Reading substitutions in an antibody against a cyanobacterial DUF3104 protein

The starting design is an antibody Fv whose heavy and light chain loops rest against a DUF3104 domain-containing protein from Cyanobacteriota. All structures and binding effects described here come from computer prediction, not from experiments.

Target sequence: MPPIFLSVKAGMTVICGSTETDDWWMADVIHVDGGARNPGVPTLFQVADVDDGTVRWICADLVTHIVPRV

Starting design: VH: EVQLQQSGAELVRPGASVKLSCTASGFTISNYVMHWVKQRPEQGLEWIGRITLRYGNTRYAPKFQDKATITADTSSNTAYLQLSSLTSEDTAVYYCTRFYRRKGKREEYWGQGTTLTVSS VL: DIQMTQTTSSLSASLGDRVTISCRASQDIIKILNWYQQKPDGTVKLLIYYASKLASGVPSRFSGSGSGTDYSLTISNLEQEDIATYFCQQDFAYPYTFGGGTKLEIK

Here is the predicted structure of the unmutated complex.
Amino acid sequence: MPPIFLSVKAGMTVICGSTETDDWWMADVIHVDGGARNPGVPTLFQVADVDDGTVRWICADLVTHIVPRV
Amino acid sequence: EVQLQQSGAELVRPGASVKLSCTASGFTISNYVMHWVKQRPEQGLEWIGRITLRYGNTRYAPKFQDKATITADTSSNTAYLQLSSLTSEDTAVYYCTRFYRRKGKREEYWGQGTTLTVSS
Amino acid sequence: DIQMTQTTSSLSASLGDRVTISCRASQDIIKILNWYQQKPDGTVKLLIYYASKLASGVPSRFSGSGSGTDYSLTISNLEQEDIATYFCQQDFAYPYTFGGGTKLEIK
């Protein structure tokens, strides 16, 4: 299966960090940035924390889940 | 001591609107997300929606999108739930609640509930 | 919407017993599941979050387990104050949803 972060697009909600630790959190994806070597492969996401709206940039591989849309 | 103090019971007629309040003490609501929950005996607990007080951003469950409006006043440390076009289906107890994740910790507080009765 | 099902609506047990309350999600919620206690006076309290983590101030006789779609709350050494209704809730996906509740009575 391909890495989950390859499916991340702006407007999605994601889980950052391992859900098996105390450090995971949920965020809305604002922007997807490609890598210098392969621009079609995401390297950085700009996200907003769903609990307080704090905006930050994260490494794409920090994303562990995409929250399903219903 | 952290408390969420909700407004008193309401008796209203169908077709009216009502605005319920939830006043916080022991913390500043502008740093948290406030949620509202509806409880009816036969339908159980239903999440209505939330407000991120810092930016006034709201999110609602689809069934409440056209029924509920969540607002807040940071100067009075109070969150509000407005319900419009009241019907008997809106008769319920309404709770406000607060939570915040701190490196895996979850702190959660519930108000005492406000009983709303919609009756002719 | 993710449906949360508690098939047991009421449960009767004796002081000192060990009881287990079940909760099933309609899809994988990856342990993002909470357990709440609602006392007869309407007071609501968080017991367990992330399926198994004990909330602050909650006695260790409460425990949670599960993964995927199947979750449970276990209460060991039942005490009189455990008379309440217990709800599971997922906050993985919007809208957040609750189980129908399990009312616990002490014989």

Numbering runs sequentially along each chain, and residues marked heavy or light belong to the antibody. Heavy Val33 lies against target Asp51, which forms a salt bridge with heavy Arg101. Light Ile30 meets target His65, light Ile32 and Tyr50 cover target Trp24, and light Tyr50 also hydrogen-bonds to the backbone of target Thr19. Light Lys53 pairs with target Asp22, and light Phe92 rests on target Ile15 and Pro68.

Each trial is compared with the reference, the best design so far, beginning with this one.

Problem 1. What does light p.Phe92Leu do in CDR-L3?

Solution. Predicted binding is about the same, so the reference stays. The phenylalanine ring touches target Ile15 and Pro68, whereas leucine reaches target Val67. One hydrophobic contact apparently substitutes for another.

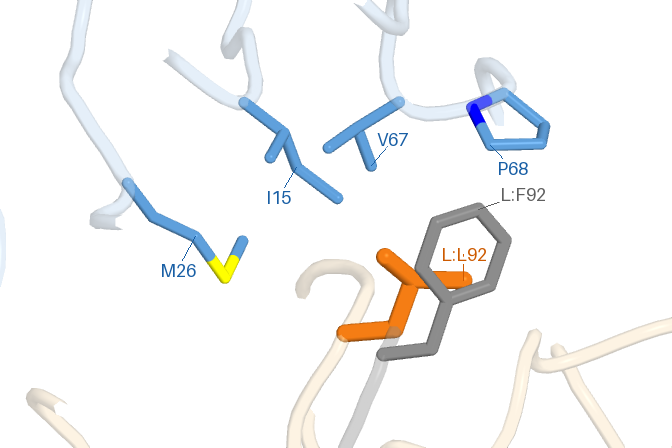
Light p.Phe92Leu near target Ile15, Val67 and Pro68, with the old side chain gray, the new one orange and target residues blue. The close-ups each come from a single predicted structure, whose polar contacts are dashed; only those that persist from model to model count as bonds in the text.

Problem 2. What follows from heavy p.Asn31Ser in CDR-H1 with heavy p.Lys103Gly in CDR-H3?

Solution. The design is predicted to bind far more tightly and becomes the reference. Heavy Asn31 has no steady contact, and serine only grazes target Asp52. Heavy Lys103 merely brushes target Asp22, but glycine makes backbone-to-backbone hydrogen bonds with target Asp22 and Trp24. Heavy Tyr100 also gains target Asp52, while light Phe92 loses target Ile15. Glycine plausibly lets the loop approach more closely, though neither substitution is tested alone.

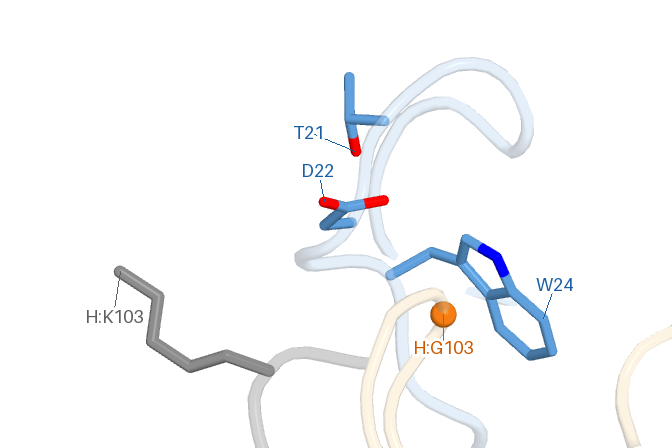
Heavy p.Lys103Gly near target Thr21, Asp22 and Trp24, with the old binder laid onto the new pose.

Problem 3. How does heavy p.Gly104Pro affect CDR-H3?

Solution. The modelled interaction gets much weaker, and the reference stands. Heavy Gly104 bonds backbone to backbone with target Asp22; proline holds no steady contact, and heavy Gly103 loses both its backbone bonds too. Proline lacks an amide hydrogen and restricts the chain, which probably spoils the loop's fit despite some contacts gained elsewhere.

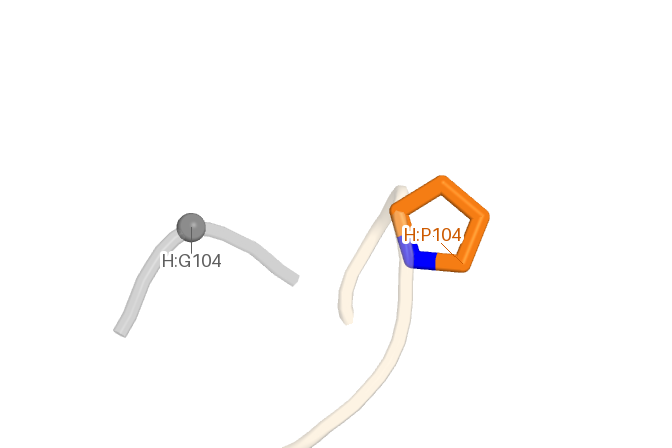
Heavy p.Gly104Pro, with the old binder laid onto the new pose.

Problem 4. What comes of heavy p.Tyr100Lys, also in CDR-H3?

Solution. It is computed to be unfavorable and is dropped. Tyrosine lies against target Asp51 and Asp52; lysine keeps the first contact and forms a salt bridge with the second. Nearby contacts rearrange, and heavy Gly103 loses its bond to target Asp22. The ring's broad surface may be worth more here than a flexible charge.

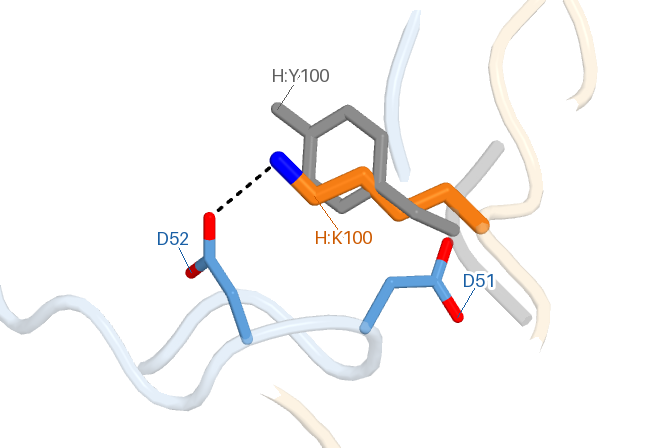
Heavy p.Tyr100Lys beside target Asp51 and Asp52.

Problem 5. And heavy p.Tyr55Met in CDR-H2?

Solution. The modelled interaction hardly changes, leaving the reference in place. Tyrosine covers target Gly53 and Val55, while methionine keeps only Val55, and heavy Gly103 loses its bond to target Asp22. A nonaromatic hydrophobic side chain seems adequate on this patch.

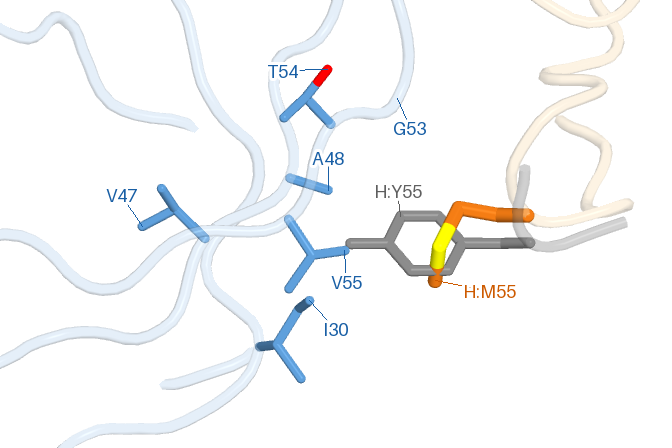
Heavy p.Tyr55Met near target Gly53 and Val55.

Problem 6. What happens with heavy p.Arg102Trp in CDR-H3 plus light p.Ile30Arg in CDR-L1?

Solution. The pair is predicted to destabilize the complex severely and is discarded. In the reference, heavy Arg102 lies on target Trp25 and pairs with target Asp49, despite the like charge of nearby target Arg56. Light Ile30 touches target His65. The variant cannot be placed reliably on the target, so its contacts are unknown. Losing either the salt bridge or the nonpolar contact could be responsible.

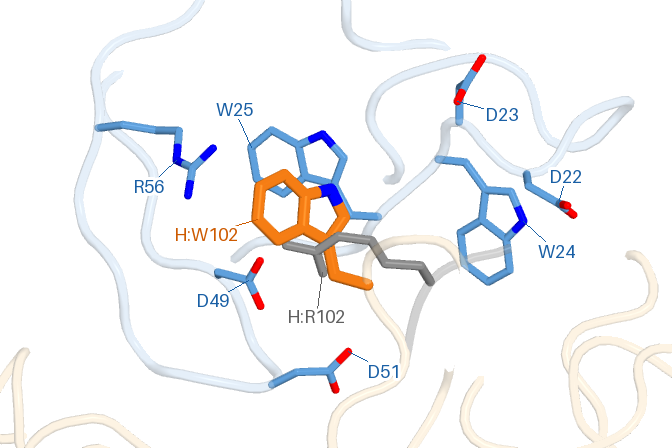
Heavy p.Arg102Trp with target Trp25, Asp49 and Arg56.

Problem 7. How does heavy p.Val33Tyr in CDR-H1 fare alongside heavy p.Arg101Leu in CDR-H3?

Solution. This design is predicted to bind far more weakly, so the reference holds. Heavy Val33 sits against target Asp51 and Asp52, and heavy Arg101 pairs with Asp51. No trustworthy arrangement emerges for the variant. Tyrosine may crowd the aspartates, and leucine cannot form a salt bridge, but their effects are not separated.

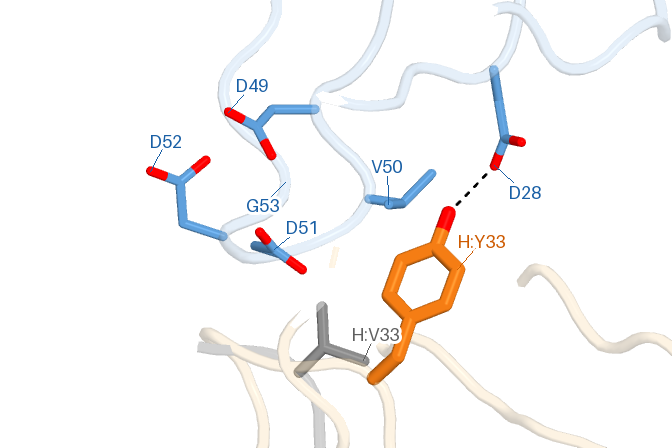
Heavy p.Val33Tyr near target Asp51 and Asp52.

Problem 8. What about heavy p.Val33Ala alone?

Solution. It is predicted to stabilize the complex and gives a new reference. Alanine gives up valine's contact with target Asp52, keeps Asp51, and adds a backbone-to-backbone hydrogen bond to it. Heavy Arg54 trades a bond to the backbone of target Asp52 for a salt bridge with it and a hydrogen bond to target Thr54, although heavy Gly103 releases target Asp22. The smaller side chain probably lets the backbones meet.

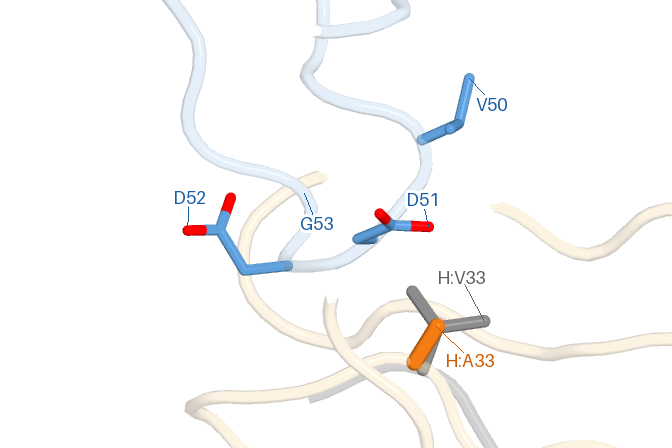
Heavy p.Val33Ala near target Val50, Asp51 and Asp52.

Problem 9. What results from heavy p.Tyr32Arg in CDR-H1 with heavy p.Tyr55Trp in CDR-H2?

Solution. Predicted binding stays level, and neither is kept. At heavy position 32, both residues only skim target Asp51 and Asp52. Heavy Tyr55 by now covers target Ile30, Ala48, Gly53 and Val55; tryptophan adds target Asp28 and a backbone bond with Gly53. The contacts do not explain why this brings no gain.

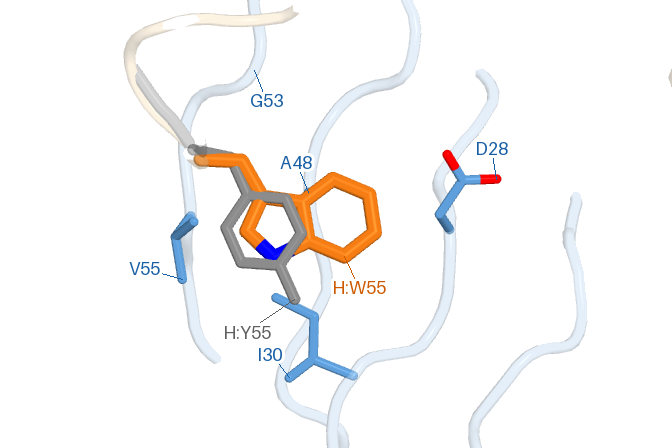
Heavy p.Tyr55Trp with target Asp28, Ile30, Ala48, Gly53 and Val55.

Problem 10. How do heavy p.Arg50Lys in CDR-H2 and light p.Gln27Tyr in CDR-L1 act together?

Solution. The modelled interaction gets stronger, and both enter the reference. Heavy Arg50 pairs with target Asp28, whereas lysine hydrogen-bonds to the backbone of target Val50. Light Gln27 scarcely reaches target Pro68 and Val70, but tyrosine settles against both. A ring suits those nonpolar residues, yet the credit could belong to either substitution.

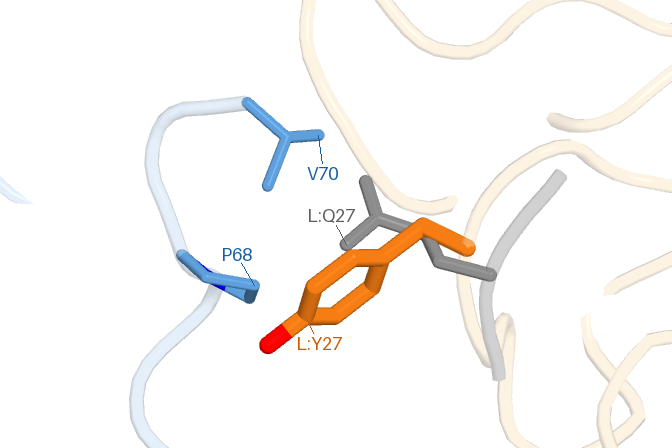
Light p.Gln27Tyr beside target Pro68 and Val70.

Problem 11. What is the effect of heavy p.Arg54Gln in CDR-H2 with heavy p.Phe99Ser in CDR-H3?

Solution. The pair is computed to be roughly neutral, so the reference remains. Glutamine loses arginine's salt bridge with target Asp52 but still touches target Gly53 and hydrogen-bonds to target Thr54. Serine nearly loses phenylalanine's contact with target Asp51, while heavy Thr52 picks up target Asp52. Neither the charge nor the ring appears essential.

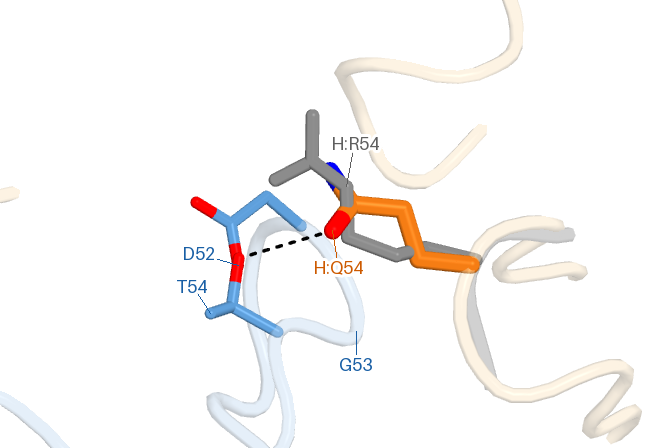
Heavy p.Arg54Gln near target Asp52, Gly53 and Thr54.

Problem 12. What does heavy p.Arg101Met do in CDR-H3?

Solution. Little changes in predicted binding, and arginine is retained. Its salt bridge and backbone hydrogen bond to target Asp51 give way to methionine's packing against Asp51 and Asp52. Heavy Tyr100 loses both aspartates, while heavy Arg102 shifts from target Trp25 to Trp24 and Met26 and makes a backbone bond to Asp51. The loop seems to compensate, which suggests that lost charge alone does not explain trial 7.

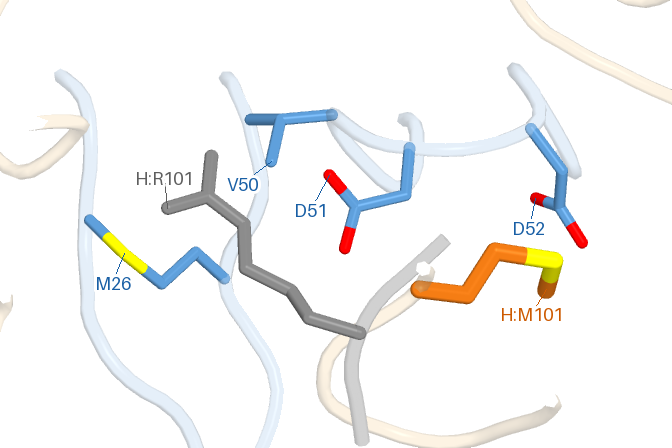
Heavy p.Arg101Met near target Met26, Asp51 and Asp52.

Problem 13. What follows from heavy p.Tyr32Ile in CDR-H1?

Solution. The complex is predicted to be about as stable, and the reference is unchanged. Isoleucine, like tyrosine and the earlier arginine, only grazes target Asp51 and Asp52. This side chain probably contributes little.

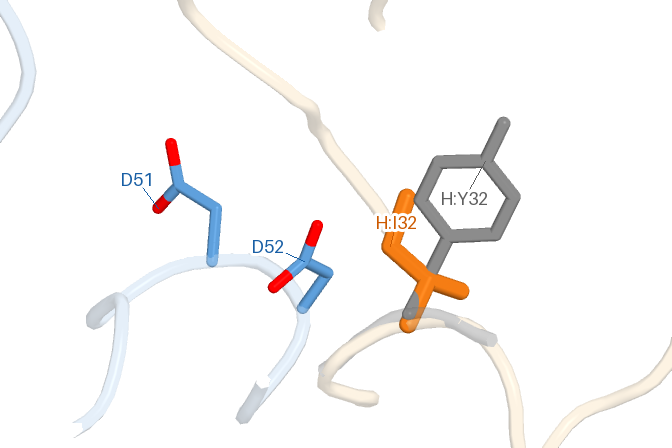
Heavy p.Tyr32Ile near target Asp51 and Asp52.

Problem 14. What happens when heavy p.Ala33Pro in CDR-H1 joins heavy p.Tyr55Phe in CDR-H2?

Solution. The combination is computed to be strongly unfavorable and is set aside. Proline still touches target Asp51 but loses alanine's backbone bond. Phenylalanine leaves target Ile30, Ala48 and Val55, touching only Gly53 and Thr54. Heavy Arg101 loses its backbone bond to target Asp51, and heavy Arg102 its salt bridge with target Asp49. Since heavy position 55 tolerates other hydrophobic residues, proline is the likelier cause, though it is not isolated.

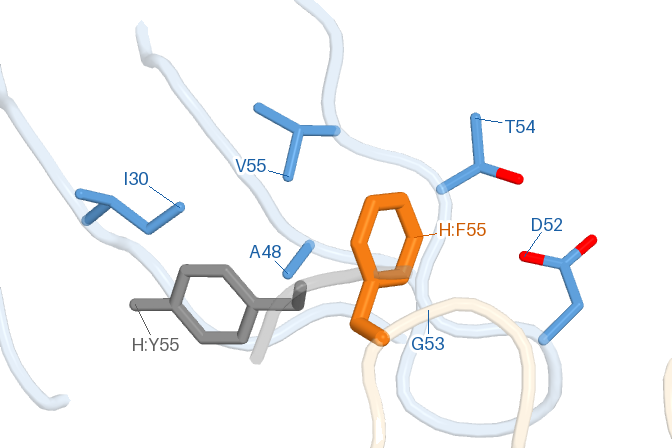
Heavy p.Tyr55Phe with target Ile30, Ala48, Gly53, Thr54 and Val55.

Problem 15. What comes of light p.Lys53Arg in CDR-L2 with light p.Tyr94Arg in CDR-L3?

Solution. The modelled interaction is about as strong as before, and neither is adopted. Light Lys53 now only brushes target Asp22, while arginine forms a salt bridge with it. Light Tyr94 touches and hydrogen-bonds to target Asp28, and arginine replaces this with another salt bridge. The cost of stripping water from the charges may cancel their attraction.

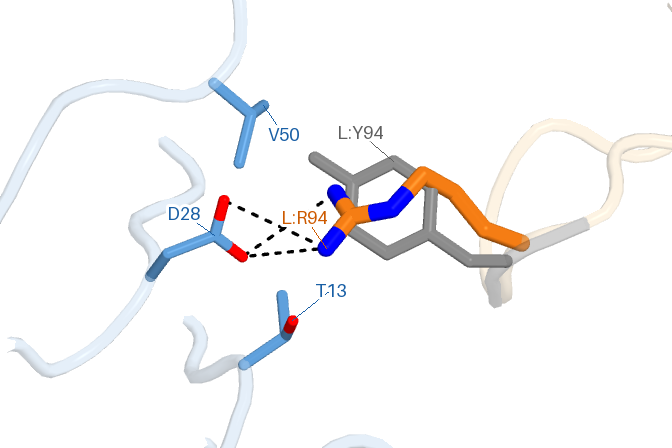
Light p.Tyr94Arg near target Thr13, Asp28 and Val50.

The best design overall comes from trial 10. It carries heavy p.Asn31Ser, p.Val33Ala, p.Arg50Lys and p.Lys103Gly with light p.Gln27Tyr. Its interface is confidently modelled, and it is predicted to bind far more tightly than the start.

Final design: VH: EVQLQQSGAELVRPGASVKLSCTASGFTISSYAMHWVKQRPEQGLEWIGKITLRYGNTRYAPKFQDKATITADTSSNTAYLQLSSLTSEDTAVYYCTRFYRRGGKREEYWGQGTTLTVSS VL: DIQMTQTTSSLSASLGDRVTISCRASYDIIKILNWYQQKPDGTVKLLIYYASKLASGVPSRFSGSGSGTDYSLTISNLEQEDIATYFCQQDFAYPYTFGGGTKLEIK

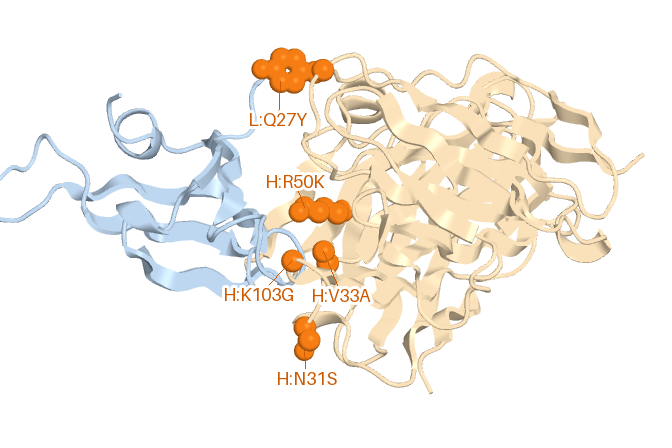
The whole final complex, with the target pale blue, the binder pale orange and side chains differing from the start as orange spheres.

What does this target want? The predictions favor close backbone contact: a small alanine at heavy 33 against target Asp51, and glycines at heavy 103 and 104 by the target's Asp22 to Trp24 loop. They favor tyrosine over lysine at heavy 100, and a hydrophobic side chain at heavy 55 over target Val55. Heavy Arg102, paired with target Asp49, and light Ile30, on target His65, look worth keeping, although they are only changed together. The favored design also has heavy Lys50 bonding to the backbone of target Val50, light Tyr27 on target Pro68 and Val70, and light Ile32 and Tyr50 on target Trp24.

Heavy 32, 54, 99 and 101 and light 92 appear more forgiving. The predictions argue against proline at heavy 104 and probably against proline or bulk at heavy 33. Although the site is acidic, they do not reward added positive charge for its own sake.